The target is a protein chain from Pseudomonadota, catalogued under the name "RNA signal recognition particle 4.5S RNA". Its site combines a helical stretch, an adjoining loop and several strands, and offers aromatic side chains, methionines and charged groups.

Target sequence: MSYVWGFLVAVPEENKAAYIESAGKSWPLFRDYGATAHWECWEEDVPEGEVTSFPMAVKREPGEKVVFSWVVFPDKATATRCHESFGNDRRWDDLSMPFDGKRMVYGYFDQVFAQTA

The starting design, a 74-residue minibinder: SEAYNARLARRLGFDSPEDFRRAIESPNPREVYRERARINPISEEDIDEGVRFANRYNRYMPFYGEDFFDLLFQ

Predicted complex (target, then binder):
């Protein structure tokens, strides 16, 4: 059963290219630590909501877009080792964070159902 | 280390930890450092190190909270 790191961030639209570049550079590191998939999804048509929404969750500001992302690991132990590498693998330090990290929403999930075509 | 981090901030032209924090938390720390370098020359090596420090800080800060910044300078 897979284990998923999920993220929501609000990225200034002018930083889209930098965000994609950073995501691309991060994949070899995630893969080296056992990740099996990485998805980065840029806001296209996201409702504003009344009770809650993706924009509300990240406190999106004018000029920003929501990014919905996840990294898949085979199990929690593998994901934990990847997280622990943030402090001792200097390759992570070369990845820009072209958004406000204080508004990042994140969490860890058990993948309870998955199908692919 | 603490001493290394304080020296880096000073080499980047920051007089206070709060000014440095604002710069590293910005969406584009490299641009902030380069703008300051127009007034007081800062080596490209120091700018690159400042960017790597900001990337490390921003990767950890969501998981450890605002106390993390203070720990880097204690």
């Amino acid at each position: 059963m897979s284990y998923v790191w999920g993220f929501l961030v609000a990225v200034p639209e002018e930083n889209k290219a930098a965000y994609i570049e950073s995501a691309g550079k991060s994949w070899p590191l995630f893969r080296d630590y056992g990740a099996t998939a990485h998805w980065e999804c840029w806001e296209e048509d996201v409702p504003e909501g009344e009770v809650t929404s993706f924009p509300m969750a990240v406190k999106r500001e004018p000029g920003e877009k929501v990014v919905f992302s996840w990294v898949v690991f085979p199990d929690k132990a593998t994901a934990t080792r990847c997280h622990e590498s943030f402090g001792n693998d200097r390759r992570w330090d070369d990845l820009s964070m072209p958004f406000d990290g204080k508004r990042m929403v994140y969490g860890y999930f058990d993948q309870v159902f998955a199908q692919t075509a | 280390s603490e001493a290394y981090n304080a020296r880096l901030a000073r080499r980047l032209g920051f007089d206070s930890p709060e000014d440095f924090r604002r710069a590293i938390e910005s969406p584009n720390p490299r641009e902030v450092y380069r703008e300051r370098a127009r007034i007081n020359p800062i080596s490209e090596e120091d700018i690159d190190e400042g960017v790597r420090f900001a990337n490390r800080y921003n990767r950890y800060m969501p998981f450890y909270g605002e106390d993390f910044f203070d720990l880097l300078f204690q």

Every structure here is computed, and every effect on binding comes from how a prediction model rates the interface, with nothing measured. Each variant is built on the running best, which at first is the starting design.

## Variant 1: position 29

The swap p.Pro29Tyr replaces a proline in binder helix 3 that has no stable contact with the target. It ranks about level with the running best and is not kept. The tyrosine hydrogen bonds to the backbone of target Met97, and binder Pro27 and Asn28 gain contacts, but binder Arg56 loses its bond to target Gly87. These changes may offset each other.

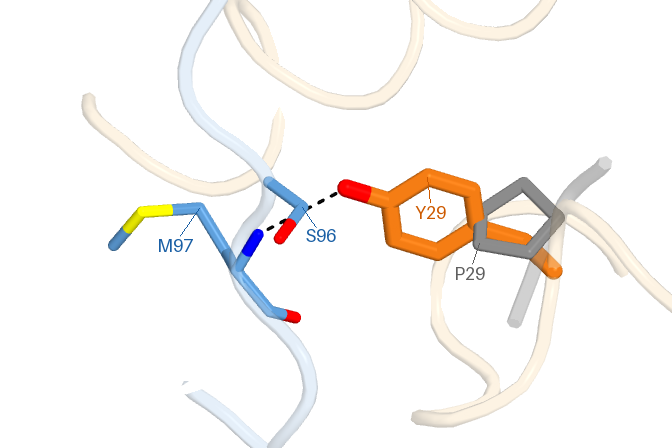
The p.Pro29Tyr swap near target Ser96 and Met97, with the old side chain gray, the new one orange and target residues blue. Each close-up shows one of several predicted models, with close polar atoms joined by dashes; only those that persist from model to model count as bonds in the text.

## Variant 2: positions 25 and 59

In p.Glu25Asp + p.Arg59Trp, the original glutamate forms a salt bridge with target Lys102. The arginine, in binder helix 4, lies against target Phe86 and Trp92, bonds to their backbones and pairs with Asp93. The variant scores below the running best and has no reliable placement on the target. Tryptophan cannot reproduce arginine's charge and bonding, though the shorter acid may also matter.

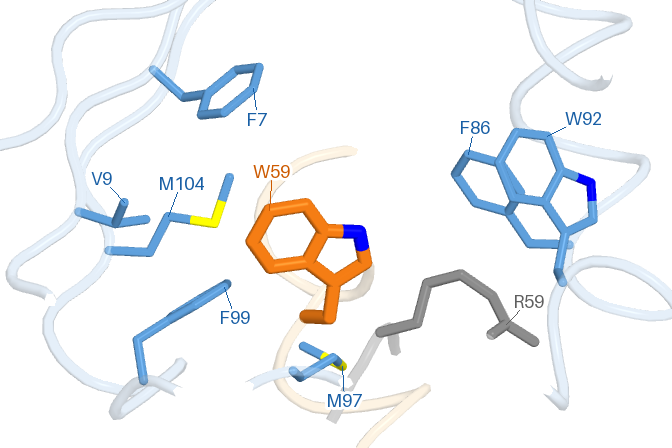
The p.Arg59Trp swap among target Phe86, Trp92, Met97 and Phe99.

## Variant 3: positions 56 and 58

Both swaps in p.Arg56Glu + p.Asn58His fall in helix 4, where the arginine touches target Gly87 and Asp93 and the asparagine touches target Met97. The pair ranks worse, and its position is uncertain. Glutamate might suit nearby target Arg90, but it could also repel Asp93.

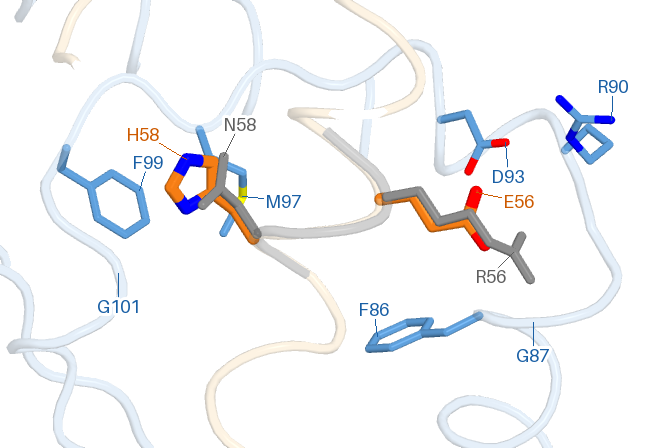
The p.Arg56Glu + p.Asn58His variant overlaid on the earlier pose, near target Gly87, Arg90, Asp93 and Met97.

## Variant 4: positions 25 and 27

Here p.Glu25Gln + p.Pro27Trp neutralizes the partner of target Lys102 and enlarges a loop residue that grazes target Asn15, Met97 and Pro98. The ranking hardly moves, so neither swap is kept. The tryptophan rests on target Pro98, Phe99 and Asp100, while the glutamine makes no lasting contact. Binder Glu66 takes over the salt bridge, which may cushion the loss.

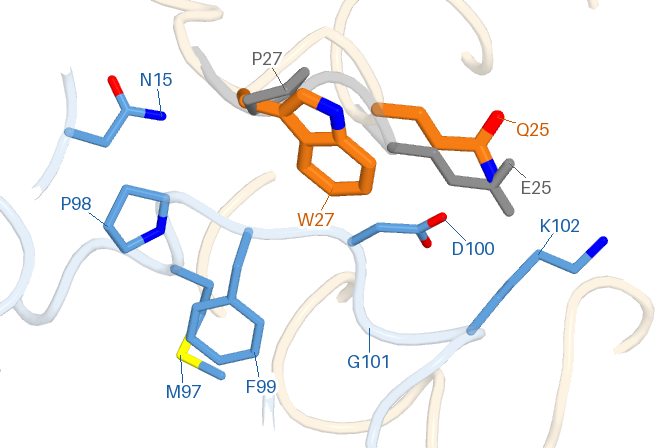
The p.Glu25Gln + p.Pro27Trp swaps beside target Pro98, Phe99, Asp100 and Lys102.

## Variant 5: positions 49 and 59

With p.Glu49Leu + p.Arg59Gln, helix 4 changes at a glutamate that only brushes target Arg90 and at the arginine that engages target Phe86, Trp92 and Asp93. This scores below the running best. No dependable pose emerges, plausibly because glutamine lacks arginine's reach and charge.

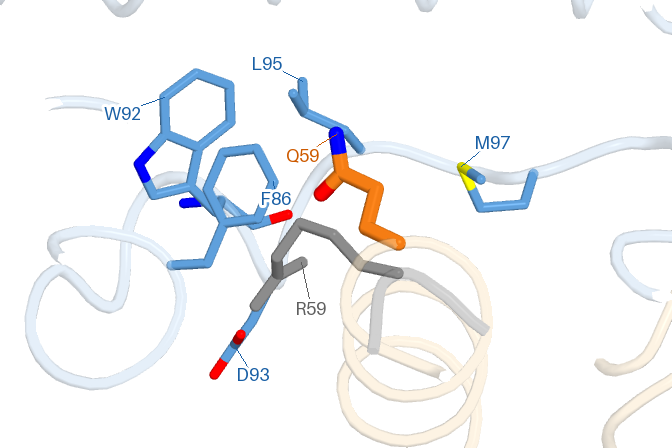
The p.Arg59Gln swap overlaid on the earlier pose, with target Phe86, Trp92 and Asp93.

## Variant 6: positions 55 and 59

The pair p.Asn55Asp + p.Arg59Lys alters the same arginine and an asparagine that hydrogen bonds to the backbones of target Asp93 and Leu95. It ranks worse, with no clear binding geometry. Lysine keeps the charge but offers fewer hydrogen bonds, and the new aspartate would sit beside an acidic target residue. Either could be responsible.

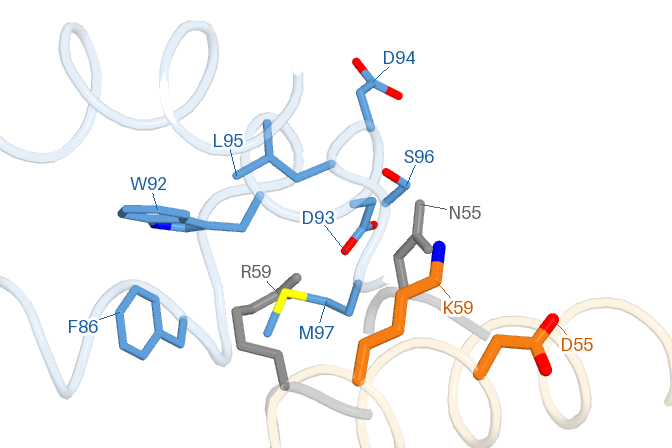
The p.Asn55Asp + p.Arg59Lys swaps near target Phe86, Trp92, Asp93 and Leu95.

## Variant 7: position 28

The single swap p.Asn28Tyr puts a ring on a binder loop position with no consistent target contact. The result scores below the running best. The binder cannot be placed with confidence, so contacts offer no explanation.

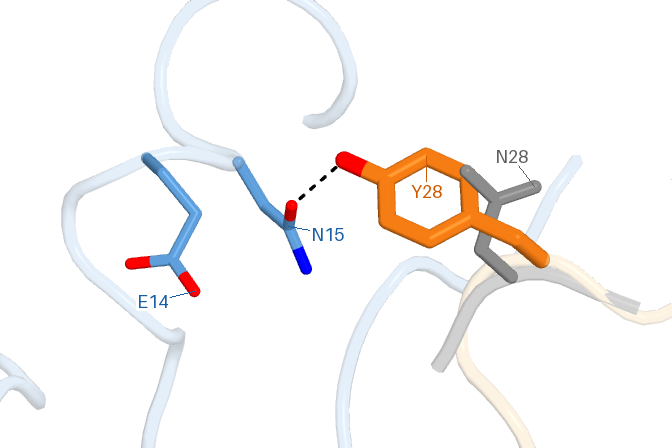
The p.Asn28Tyr swap beside target Glu14 and Asn15.

## Variant 8: positions 49 and 56

In p.Glu49Pro + p.Arg56Met, the outgoing glutamate skims target Arg90, and the outgoing arginine bonds to the backbone of target Gly87 and touches Asp93. The variant ranks worse and finds no settled pose. Proline may disrupt helix 4, and methionine cannot supply arginine's polar interactions.

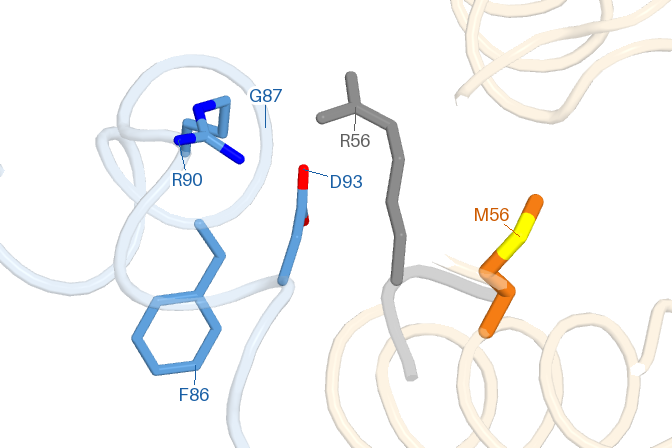
The p.Arg56Met swap with target Phe86, Gly87, Arg90 and Asp93.

## Variant 9: position 63

The swap p.Phe63Pro replaces a helix 4 ring that leans on target His83 and Tyr106. It scores below the running best, and the interface is left unresolved. Lost packing and a distorted helical backbone are both plausible causes.

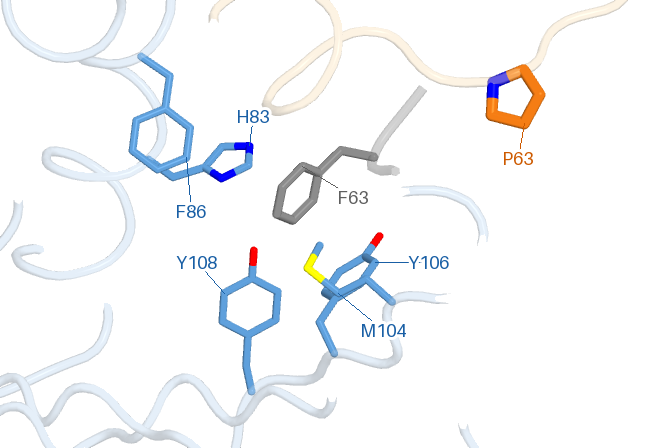
The p.Phe63Pro variant overlaid on the earlier pose, near target His83, Phe86 and Tyr106.

## Variant 10: positions 60 and 62

Next, p.Tyr60Gln + p.Pro62Met changes two helix 4 residues. The tyrosine touches target Phe86 and Gly87 and bonds to their backbones, and the proline touches target Met104. The variant ranks better and becomes the running best.

Binder Gln60 keeps the packing without the hydrogen bonds. Binder Met62 reaches target Trp5, Met97 and Met104, and its backbone bonds to Tyr106. Binder Arg56 also gains a salt bridge with target Asp93. A flexible nonpolar chain probably fills this hydrophobic patch better than proline, although the two swaps are not tested apart.

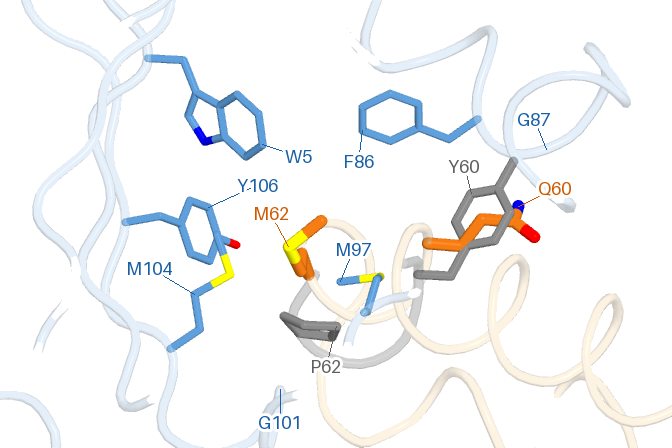
The p.Tyr60Gln + p.Pro62Met swaps among target Trp5, Phe86, Met97, Met104 and Tyr106.

## Variant 11: positions 55 and 56

The swaps p.Asn55Arg + p.Arg56Met change two partners of target Asp93: the asparagine bonds to its backbone and that of Leu95, and the arginine pairs with its side chain. This variant scores far below the running best, with no trustworthy pose. Removing both polar interactions while adding bulk at binder position 55 may unseat this part of the helix.

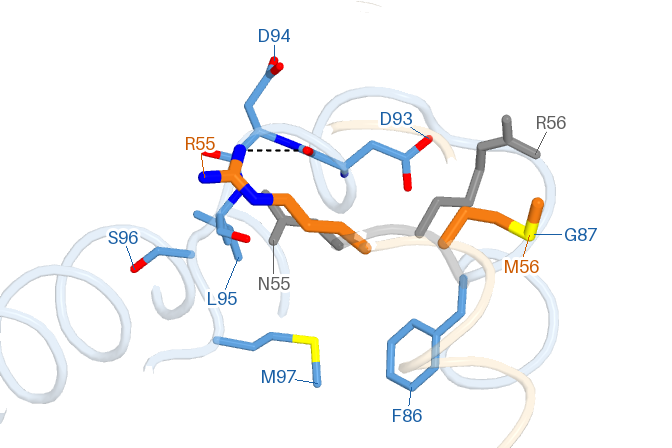
The p.Asn55Arg + p.Arg56Met swaps near target Gly87, Asp93 and Leu95.

## Variant 12: position 55

On its own, p.Asn55Ile exchanges the amide bonded to the backbones of target Asp93 and Leu95 for a branched hydrocarbon. It ranks worse. Isoleucine touches both residues and target Ser96, but its side chain cannot hydrogen bond. The salt bridge to Asp93 also shifts from binder Arg56 to Arg59. This stretch of target backbone appears to prefer a polar partner.

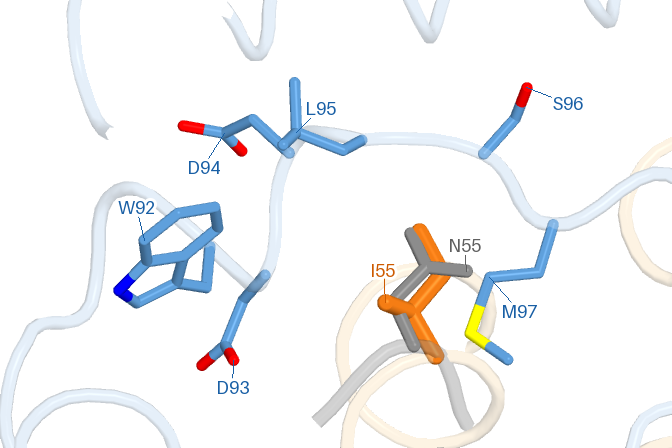
The p.Asn55Ile swap against target Asp93, Leu95 and Ser96.

## Variant 13: positions 28 and 63

In p.Asn28Tyr + p.Phe63Ile, the loop asparagine has no regular partner, while the phenylalanine now touches target Trp5, His83, Phe86, Tyr106 and Tyr108. The pair scores far above the running best, and both swaps carry forward.

Binder Tyr28 hydrogen bonds to target Glu14 and Asn15, and binder Ile63 keeps contact with target His83 and Phe86. Binder Met62 reaches target Phe7, and binder Glu25 bonds to target Gly101, backbone to backbone. The tyrosine swap alone ranks worse in variant 7, so its effect seems to depend on its surroundings. Perhaps the smaller residue at 63, with Met62 already present, seats the binder so that the tyrosine can reach its partners.

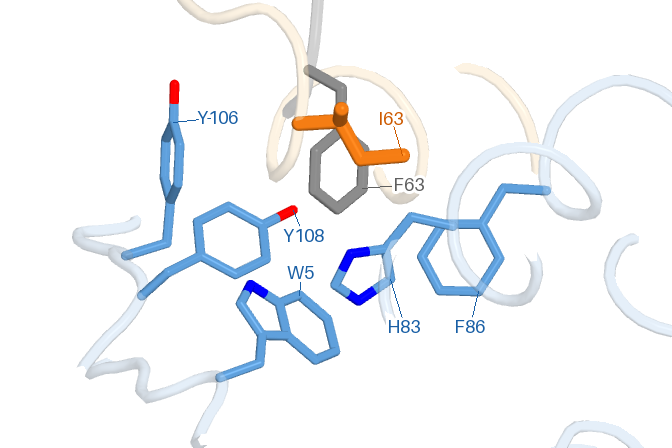
The p.Phe63Ile swap among target Trp5, His83, Phe86, Tyr106 and Tyr108.

## Variant 14: positions 58 and 62

The pair p.Asn58Gln + p.Met62Ile lengthens an amide resting on target Met97 and replaces the methionine that spans target Trp5, Phe7, Met97 and Met104. It ranks worse than the running best. The glutamine still meets Met97. The isoleucine contacts target Met104 and Tyr106 but misses Trp5 and Phe7, which suggests that it is too short for this patch.

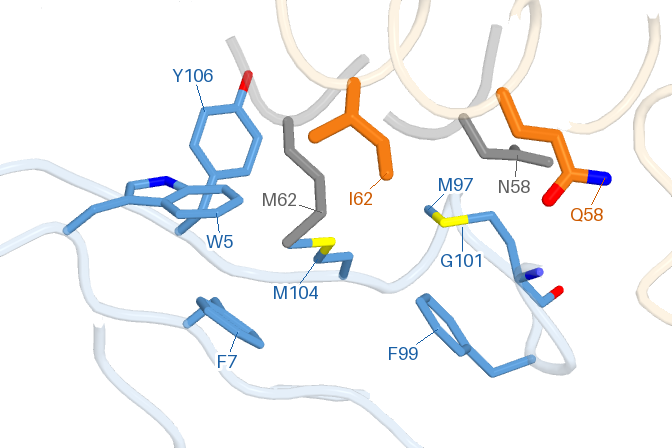
The p.Asn58Gln + p.Met62Ile swaps with target Trp5, Phe7, Met97, Met104 and Tyr106.

## Variant 15: positions 62 and 63

With p.Met62Ile + p.Ile63Phe, the same methionine is replaced, and phenylalanine returns to the position facing target His83 and Phe86. The variant scores far below the running best. Binder Ile62 touches only target Met97 and Gly101, while the ring spreads over target Trp5, His83, Phe86, Met104 and Tyr106. The drop exceeds that of variant 14, hinting that the ring's bulk hinders seating despite its broad contact.

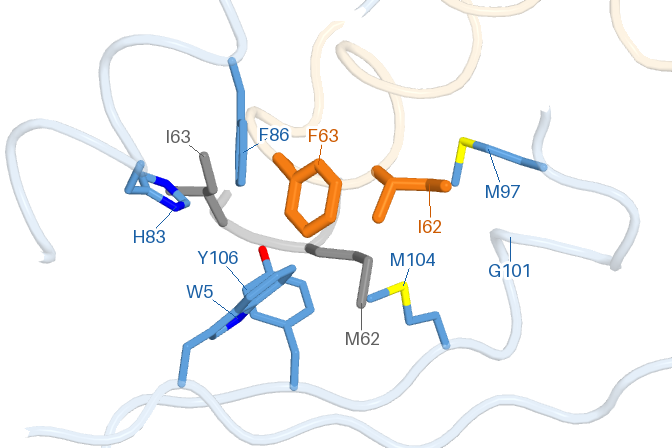
The p.Met62Ile + p.Ile63Phe swaps near target Trp5, His83, Phe86, Met97 and Gly101.

## Variant 16: position 61

The swap p.Met61Arg adds charge at a helix 4 position in only glancing contact with target Gly101, Met104 and Tyr106. It ranks better and becomes the running best. The arginine hydrogen bonds to the backbone of Gly101, lies along Met104 and bonds through its own backbone to Tyr106. It probably suits this spot because its long stem can pack while its tip donates a hydrogen bond, which methionine's side chain cannot do.

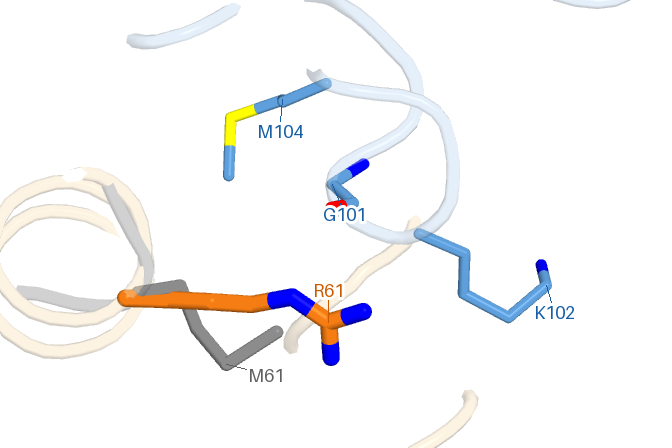
The p.Met61Arg swap beside target Gly101, Lys102 and Met104.

## Variant 17: positions 62 and 63

In p.Met62Ile + p.Ile63Val, two side chains shorten. The methionine touches target Trp5, Phe7, Met104 and Tyr106, and the outgoing isoleucine touches target Trp5, His83 and Phe86. The result scores below the running best. Binder Ile62 misses target Phe7 and binder Val63 misses target Trp5, so the pair likely underfills the aromatic patch.

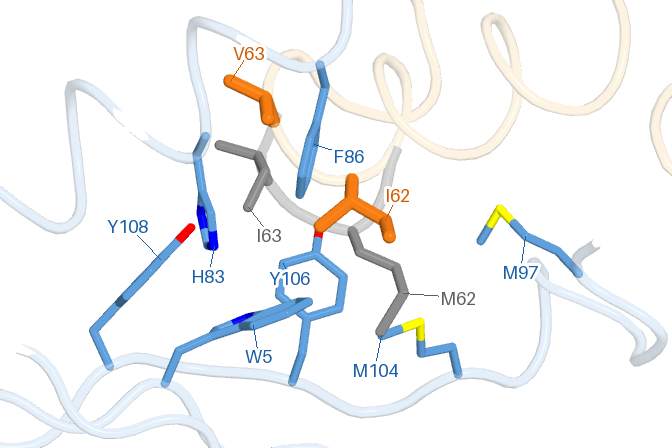
The p.Met62Ile + p.Ile63Val swaps among target Trp5, His83, Phe86, Met104 and Tyr106.

## The resulting design

The overall best is variant 16, which ranks far better than the start and has a confidently predicted interface. It carries p.Asn28Tyr + p.Tyr60Gln + p.Met61Arg + p.Pro62Met + p.Phe63Ile.

Final sequence: SEAYNARLARRLGFDSPEDFRRAIESPYPREVYRERARINPISEEDIDEGVRFANRYNRQRMIYGEDFFDLLFQ

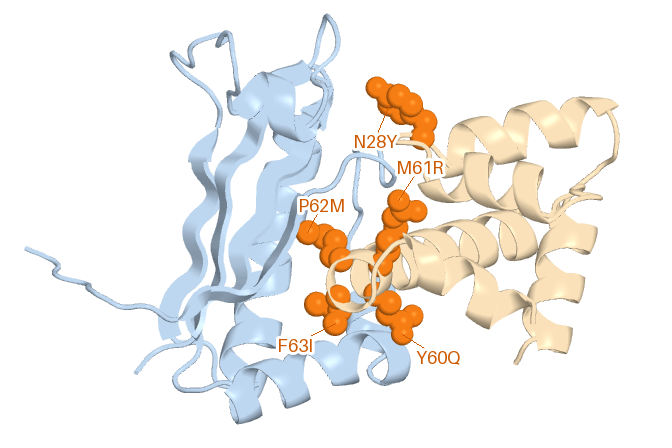
The whole final complex, with the target pale blue, the binder pale orange and side chains that differ from the start as orange spheres.

## What the target wants

The predictions favor an interface carried by binder helix 4, with a polar section and a hydrophobic one. In the polar section, binder Asn55 bonds to the backbone of target Asp93, binder Arg56 pairs with its charge, and binder Arg59 lies against target Phe86 and Trp92 while bonding to the backbone nearby. Every variant that alters one of these three ranks worse, although only position 55 is tested alone.

Against target Trp5, Phe7, Phe86 and Met104, the predictions favor a long, flexible methionine at binder position 62 beside a medium-sized isoleucine at 63. At the edges, they favor arginine at binder position 61 to reach target Gly101 and, in this setting, tyrosine at 28 to reach target Glu14 and Asn15. Binder Gln60 is compatible with this arrangement, but its own contribution is unknown.

The predictions argue against a nonpolar residue at binder position 55, new prolines in helix 4, isoleucine at 62 and a return to phenylalanine at 63, though much of that evidence comes from paired swaps. Added contact alone, as with aromatic residues at binder positions 27 and 29, brings no clear gain in predicted binding.